Designing a minibinder against a putative pre-16S rRNA nuclease

The target was a putative pre-16S rRNA nuclease from Oceanospirillales.

Target sequence: MSDLYLAFDYGLTRIGVATGQTLTRTASPLTVLKARNGTPNWEHIGALISEWQPAALVVGLPINMDGSDNPITVRARKFAKRLHGRFHLTAHLVDERLSTQEARGLTARHGTDIEHDGALDTAAACVILNQFLQHAP

Starting binder sequence: MRLKLTREQVLELARAADRYFSRQARRAWNLYESGKISFAEYRRRLRRTRRGRREVISILEAAQ

Predicted starting complex, target first:
């Protein structure tokens, strides 16, 4: 039986969301959520989780290239802990150091869309989830 | 009816279904965010989209 996942590309103003499953091991873009200084509308996240019923959650971890944390890294770890605490689902962390270049490639391939806002954010969330799905059971 | 599909055909159709249903979920969000539907309607559409996806995947898995 295939398991569904939601992945988040956490940011202070926007959070990209992707969905994917173990049958295809391929992520698809889902939506972009707004955040205010790193705080999302938790009701919107709750609706996604409640209605889509993922097996677990995935959060991108934006580590510096040298492996050190930066302020956004700390915020992303906290976001994952809040997801776990609020929704009682495992929130896996995925290293983002290669994902930005892949996200730009995905955005370029999709071409122009009337709603181009957040295309980079959802592409980044897809790359994060694709990395996770390679090793998911 | 006993439909038989290869694993490759199942995966191709499952990927297409995933793309279709994720696009429907994104459309519902855009309608909500632009004020064209309520939050409750957005949630109903999300639920419908997930149920549709599950049904298609179940059919594909049974056909393999």

All structures and binding outcomes here were predicted by computer, not measured.

In the first step, the substitution I57F made predicted binding worse. Ile57, in the binder's second helix, had rested against the target's Leu23, whereas phenylalanine lay against Gln21, and binder Leu46 lost its contact with target Trp52. The ring probably fitted less well than a compact aliphatic group. The starting design remained the parent sequence, the best design so far and the basis for the next step.

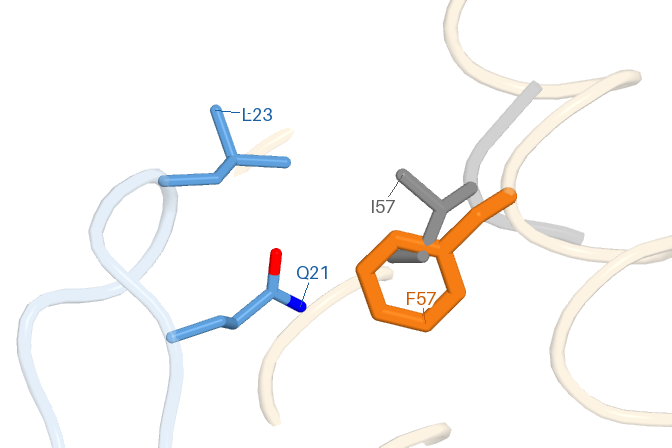
I57F near target Gln21 and Leu23, with the old side chain in gray, the new one in orange and target residues in blue. Here and below, any dashes link polar atoms that lie close in one sampled model; a bond that most other predictions lack is treated as absent in the text.

The binder was next modified through S22A and E55A together, and its predicted affinity rose. Ser22, in the first helix, had hydrogen-bonded to the backbone of target Pro29, while alanine only grazed that residue and its neighbors. Position 55, in the second helix, had no lasting target contact either way. Elsewhere, binder Arg15 and Thr49 gained hydrogen bonds to target Thr26 and Trp52, respectively. Alanine may have stabilized the helices, but neither substitution could be credited alone. Both entered the parent sequence.

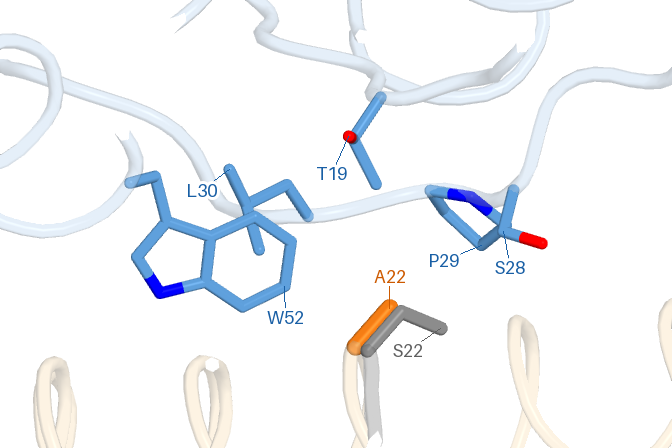
S22A near target Thr19, Ser28, Pro29, Leu30 and Trp52.

Adding F39L was expected to make binding far weaker. Phe39, in the second helix, had lain across Glu43, His44 and Ala47 on a target helix. With leucine, the binder could not be placed reliably on the target, suggesting that the broad, flat ring supplied something a smaller hydrophobic group could not. Phe39 stayed.

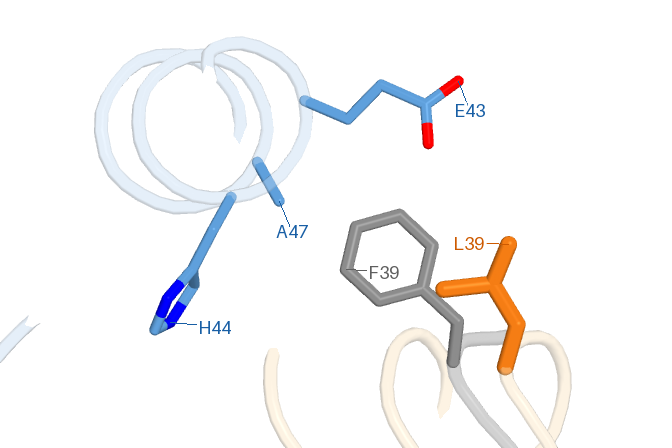
F39L near target Glu43, His44 and Ala47.

The R50W variant was predicted to bind worse than the parent sequence. Arg50, in the second helix, had leaned on target Trp52 and hydrogen-bonded to Gln53 and the Glu51 backbone. Tryptophan touched Trp52 and Gln53 but made neither bond. The site appeared to favor a long, flexible hydrogen-bond donor, and arginine was kept.

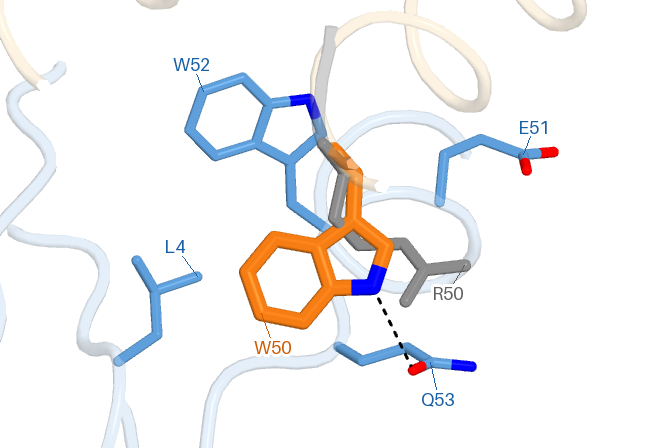
R50W near target Leu4, Glu51, Trp52 and Gln53.

Once R26I was made, the modelled grip on the target loosened. Arg26, in the first helix, had rested on target Leu30. Isoleucine kept that contact and added Pro29, although binder Arg15 lost its hold on target Thr26. The local contacts did not explain the decline, but side chains branched at the beta carbon tend to suit helices less well. The substitution was dropped.

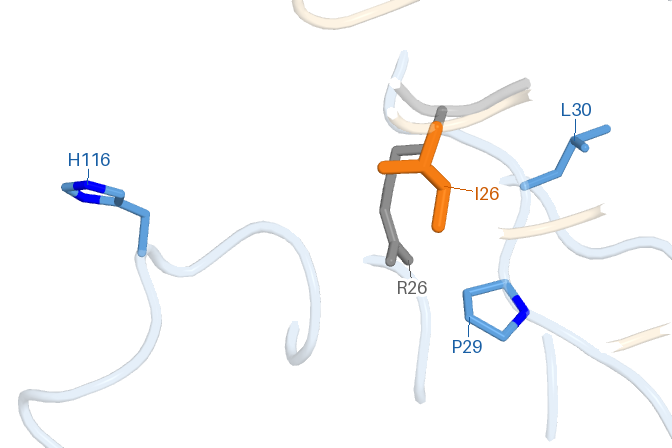
R26I near target Pro29, Leu30 and His116.

Carrying L11F, the binder was severely impaired in predicted binding. Leu11, in the first helix, had made a hydrophobic contact with Leu23 in a target loop. Phenylalanine met Thr24 instead, and binder Arg15 lost its hydrogen bond to target Thr26. The rigid ring probably could not settle against Leu23, and the parent sequence kept leucine.

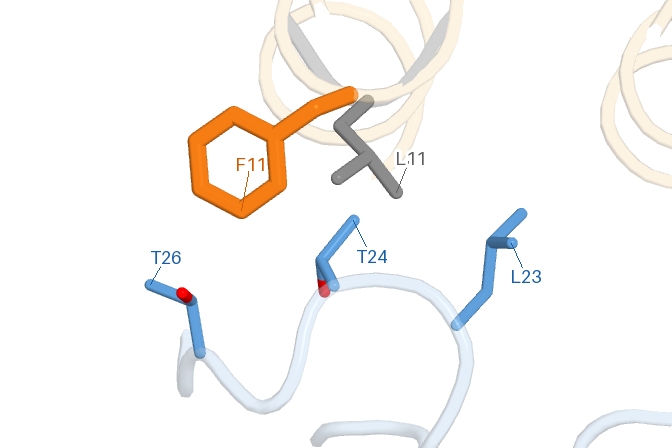
L11F near target Leu23, Thr24 and Thr26.

When it came to R26T, computed binding got worse. Threonine traded arginine's nonpolar contact with target Leu30 for a hydrogen bond to that residue's backbone. Like isoleucine, it is short and beta-branched, so the two results suggested that arginine's reach or its preference for helices mattered. Arg26 was retained.

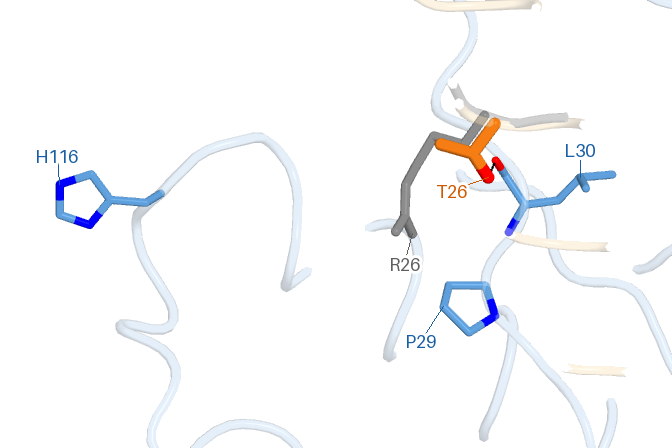
R26T near target Pro29, Leu30 and His116.

With F39Y and L46R, both in the second helix, predicted affinity fell sharply, and no dependable bound arrangement emerged. Leu46 had nestled among target Ala47, Leu48, Glu51 and Trp52. Arginine would bring a charge into that largely nonpolar patch, while tyrosine would add a hydroxyl to the ring beside target His44. Either could have been responsible, and neither was kept.

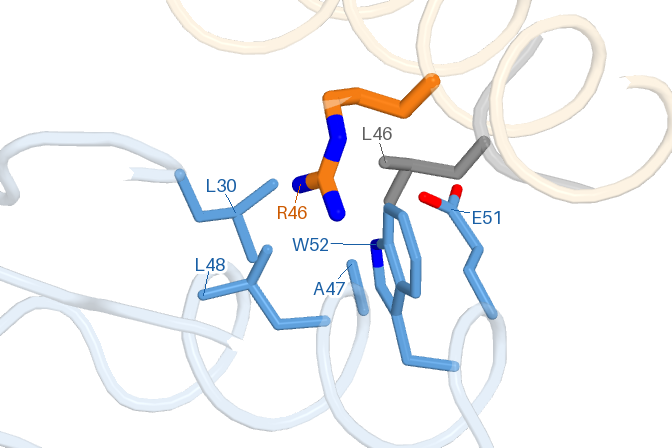
L46R near target Leu30, Ala47, Leu48, Glu51 and Trp52.

Adding L46M and R54Y was expected to weaken binding greatly. Again, the binder's position on the target was uncertain. Methionine preserved the hydrophobic character of position 46 but changed its shape, and tyrosine replaced a second-helix arginine that had only brushed target Met1 and Gln53. Leu46 might need a precise fit, but the pairing left that open. Both were discarded.

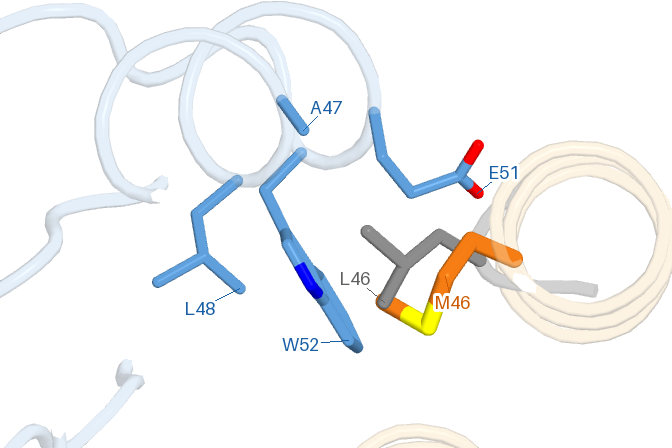
L46M near target Ala47, Leu48, Glu51 and Trp52.

The R15M variant was predicted to bind about as well as the parent sequence. In the first helix, methionine preserved arginine's side-chain contacts with target Thr24 and Thr26 while giving up the hydrogen bond to Thr26. That bond and the positive charge therefore seemed dispensable. With no gain, Arg15 stayed.

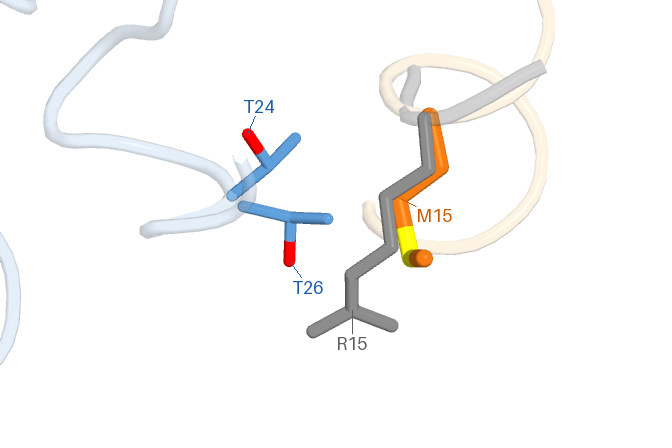
R15M near target Thr24 and Thr26.

Once R53Y was made, the binder gripped the target more tightly in the prediction. Arg53, in the second helix, had only skimmed target Leu4, Gln21 and Trp52, whereas tyrosine settled against Leu4 and Trp52. Binder Val10 and Ala14 also came into contact with target Leu23. The ring plausibly covered hydrophobic surface that arginine had used poorly, and Tyr53 joined the parent sequence.

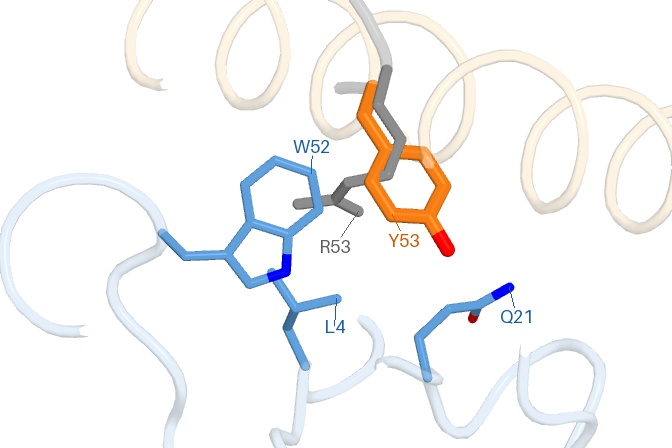
R53Y near target Leu4, Gln21 and Trp52.

Carrying F39V and R43L, the binder fared far worse in predicted binding and had no trustworthy placement. Valine removed the ring that had covered target Glu43, His44 and Ala47. Leucine replaced a second-helix arginine that had touched target Ala47 and formed a salt bridge with Glu51. Since F39L alone had been so damaging, losing the ring might have sufficed, leaving the salt bridge's worth unresolved. Neither was carried forward.

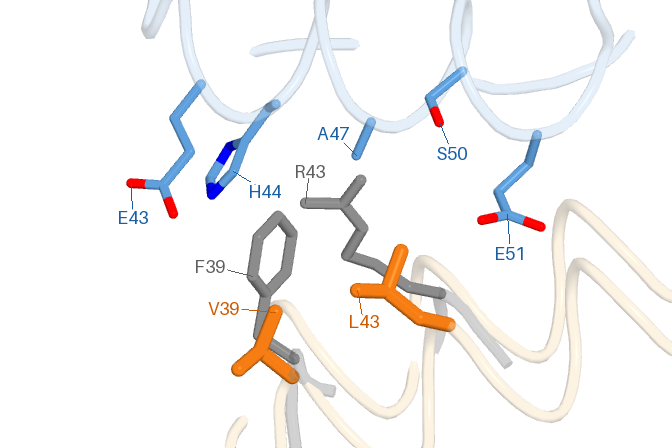
F39V and R43L near target Glu43, His44, Ala47, Ser50 and Glu51.

As for A22S with Y53H, predicted binding stayed roughly where it was. Serine, like alanine, lay loosely beside the target strand around Pro29 and did not recover its original hydrogen bond. Histidine gave up tyrosine's close contacts and only grazed target Leu4 and Gln21. A new salt bridge between binder Glu33 and target Lys34 might have compensated, but the effects could not be separated. The parent sequence was unchanged.

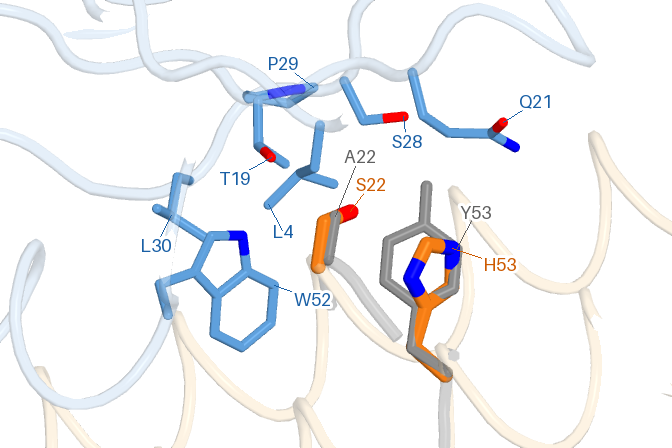
A22S and Y53H near target Leu4, Thr19, Gln21, Ser28, Pro29, Leu30 and Trp52.

When the binder was modified through S58W, its computed affinity held about steady. Both residues, late in the second helix, touched Met1 at the target's N-terminus. The large ring found no further partner, which probably explained why it added little. Ser58 remained.

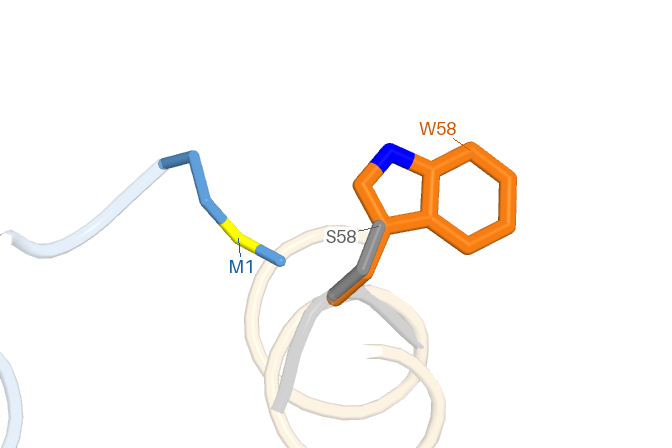
S58W near target Met1.

Adding A22V was expected to make little difference to binding. Valine pressed against target Thr19, Ser28 and Leu30, which alanine had scarcely reached, but binder Leu11 lost contact with target Leu23. The gain and loss may have cancelled, and Ala22 was kept.

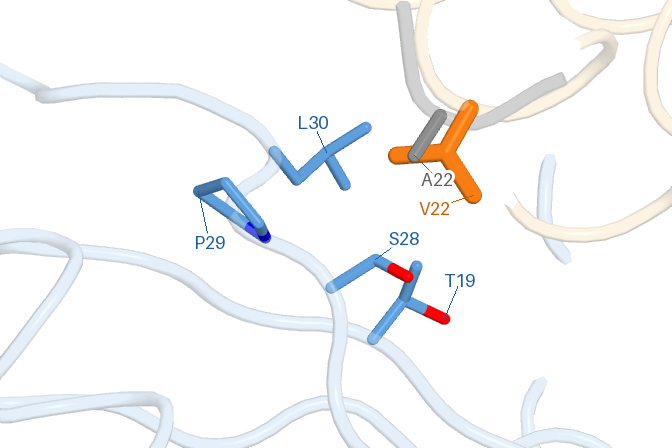
A22V near target Thr19, Ser28, Pro29 and Leu30.

The L11M variant was predicted to bind about the same as the parent sequence. Methionine maintained the contact with target Leu23 and also reached Thr24. Its flexible chain apparently adapted where phenylalanine's ring had not, but it offered no advantage and was not adopted.

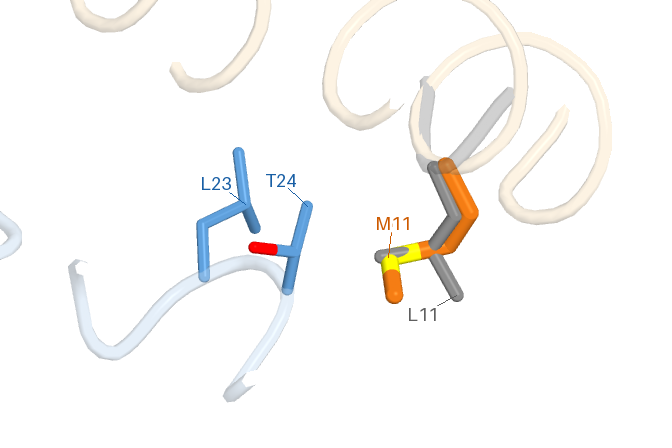
L11M near target Leu23 and Thr24.

The best design overall carried S22A, E55A and R53Y. It was predicted to bind far better than the starting design, with a confidently modelled interface.

Final binder sequence: MRLKLTREQVLELARAADRYFARQARRAWNLYESGKISFAEYRRRLRRTRRGYRAVISILEAAQ

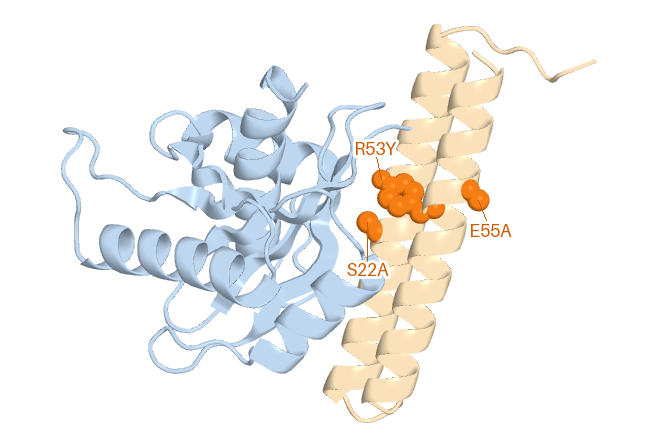
The final complex, with the target in pale blue, the binder in pale orange and side chains that differ from the start as orange spheres.

For this target, the predictions favored phenylalanine at binder position 39, against target Glu43, His44 and Ala47, and aliphatic side chains beside target Leu23: leucine or methionine at 11 and isoleucine at 57. Around target Trp52, they favored arginine at 50 and tyrosine at 53, although histidine at 53 was tolerated alongside Ser22. Arginine was preferred at 26, against target Leu30. Binder Leu46 and Arg43 were best left in place, though each was changed only in combination. Binder Asp18, Trp29, Tyr32 and Arg47 also supported the modelled interface, bonding to target Gln21, Thr31, His44 and Glu51, respectively, but were never varied.

Positions 15, 22 and 58 tolerated the alternatives tried. The predictions argued against phenylalanine at 11 or 57, tryptophan at 50, beta-branched residues at 26, and replacing Phe39 with a smaller aliphatic side chain.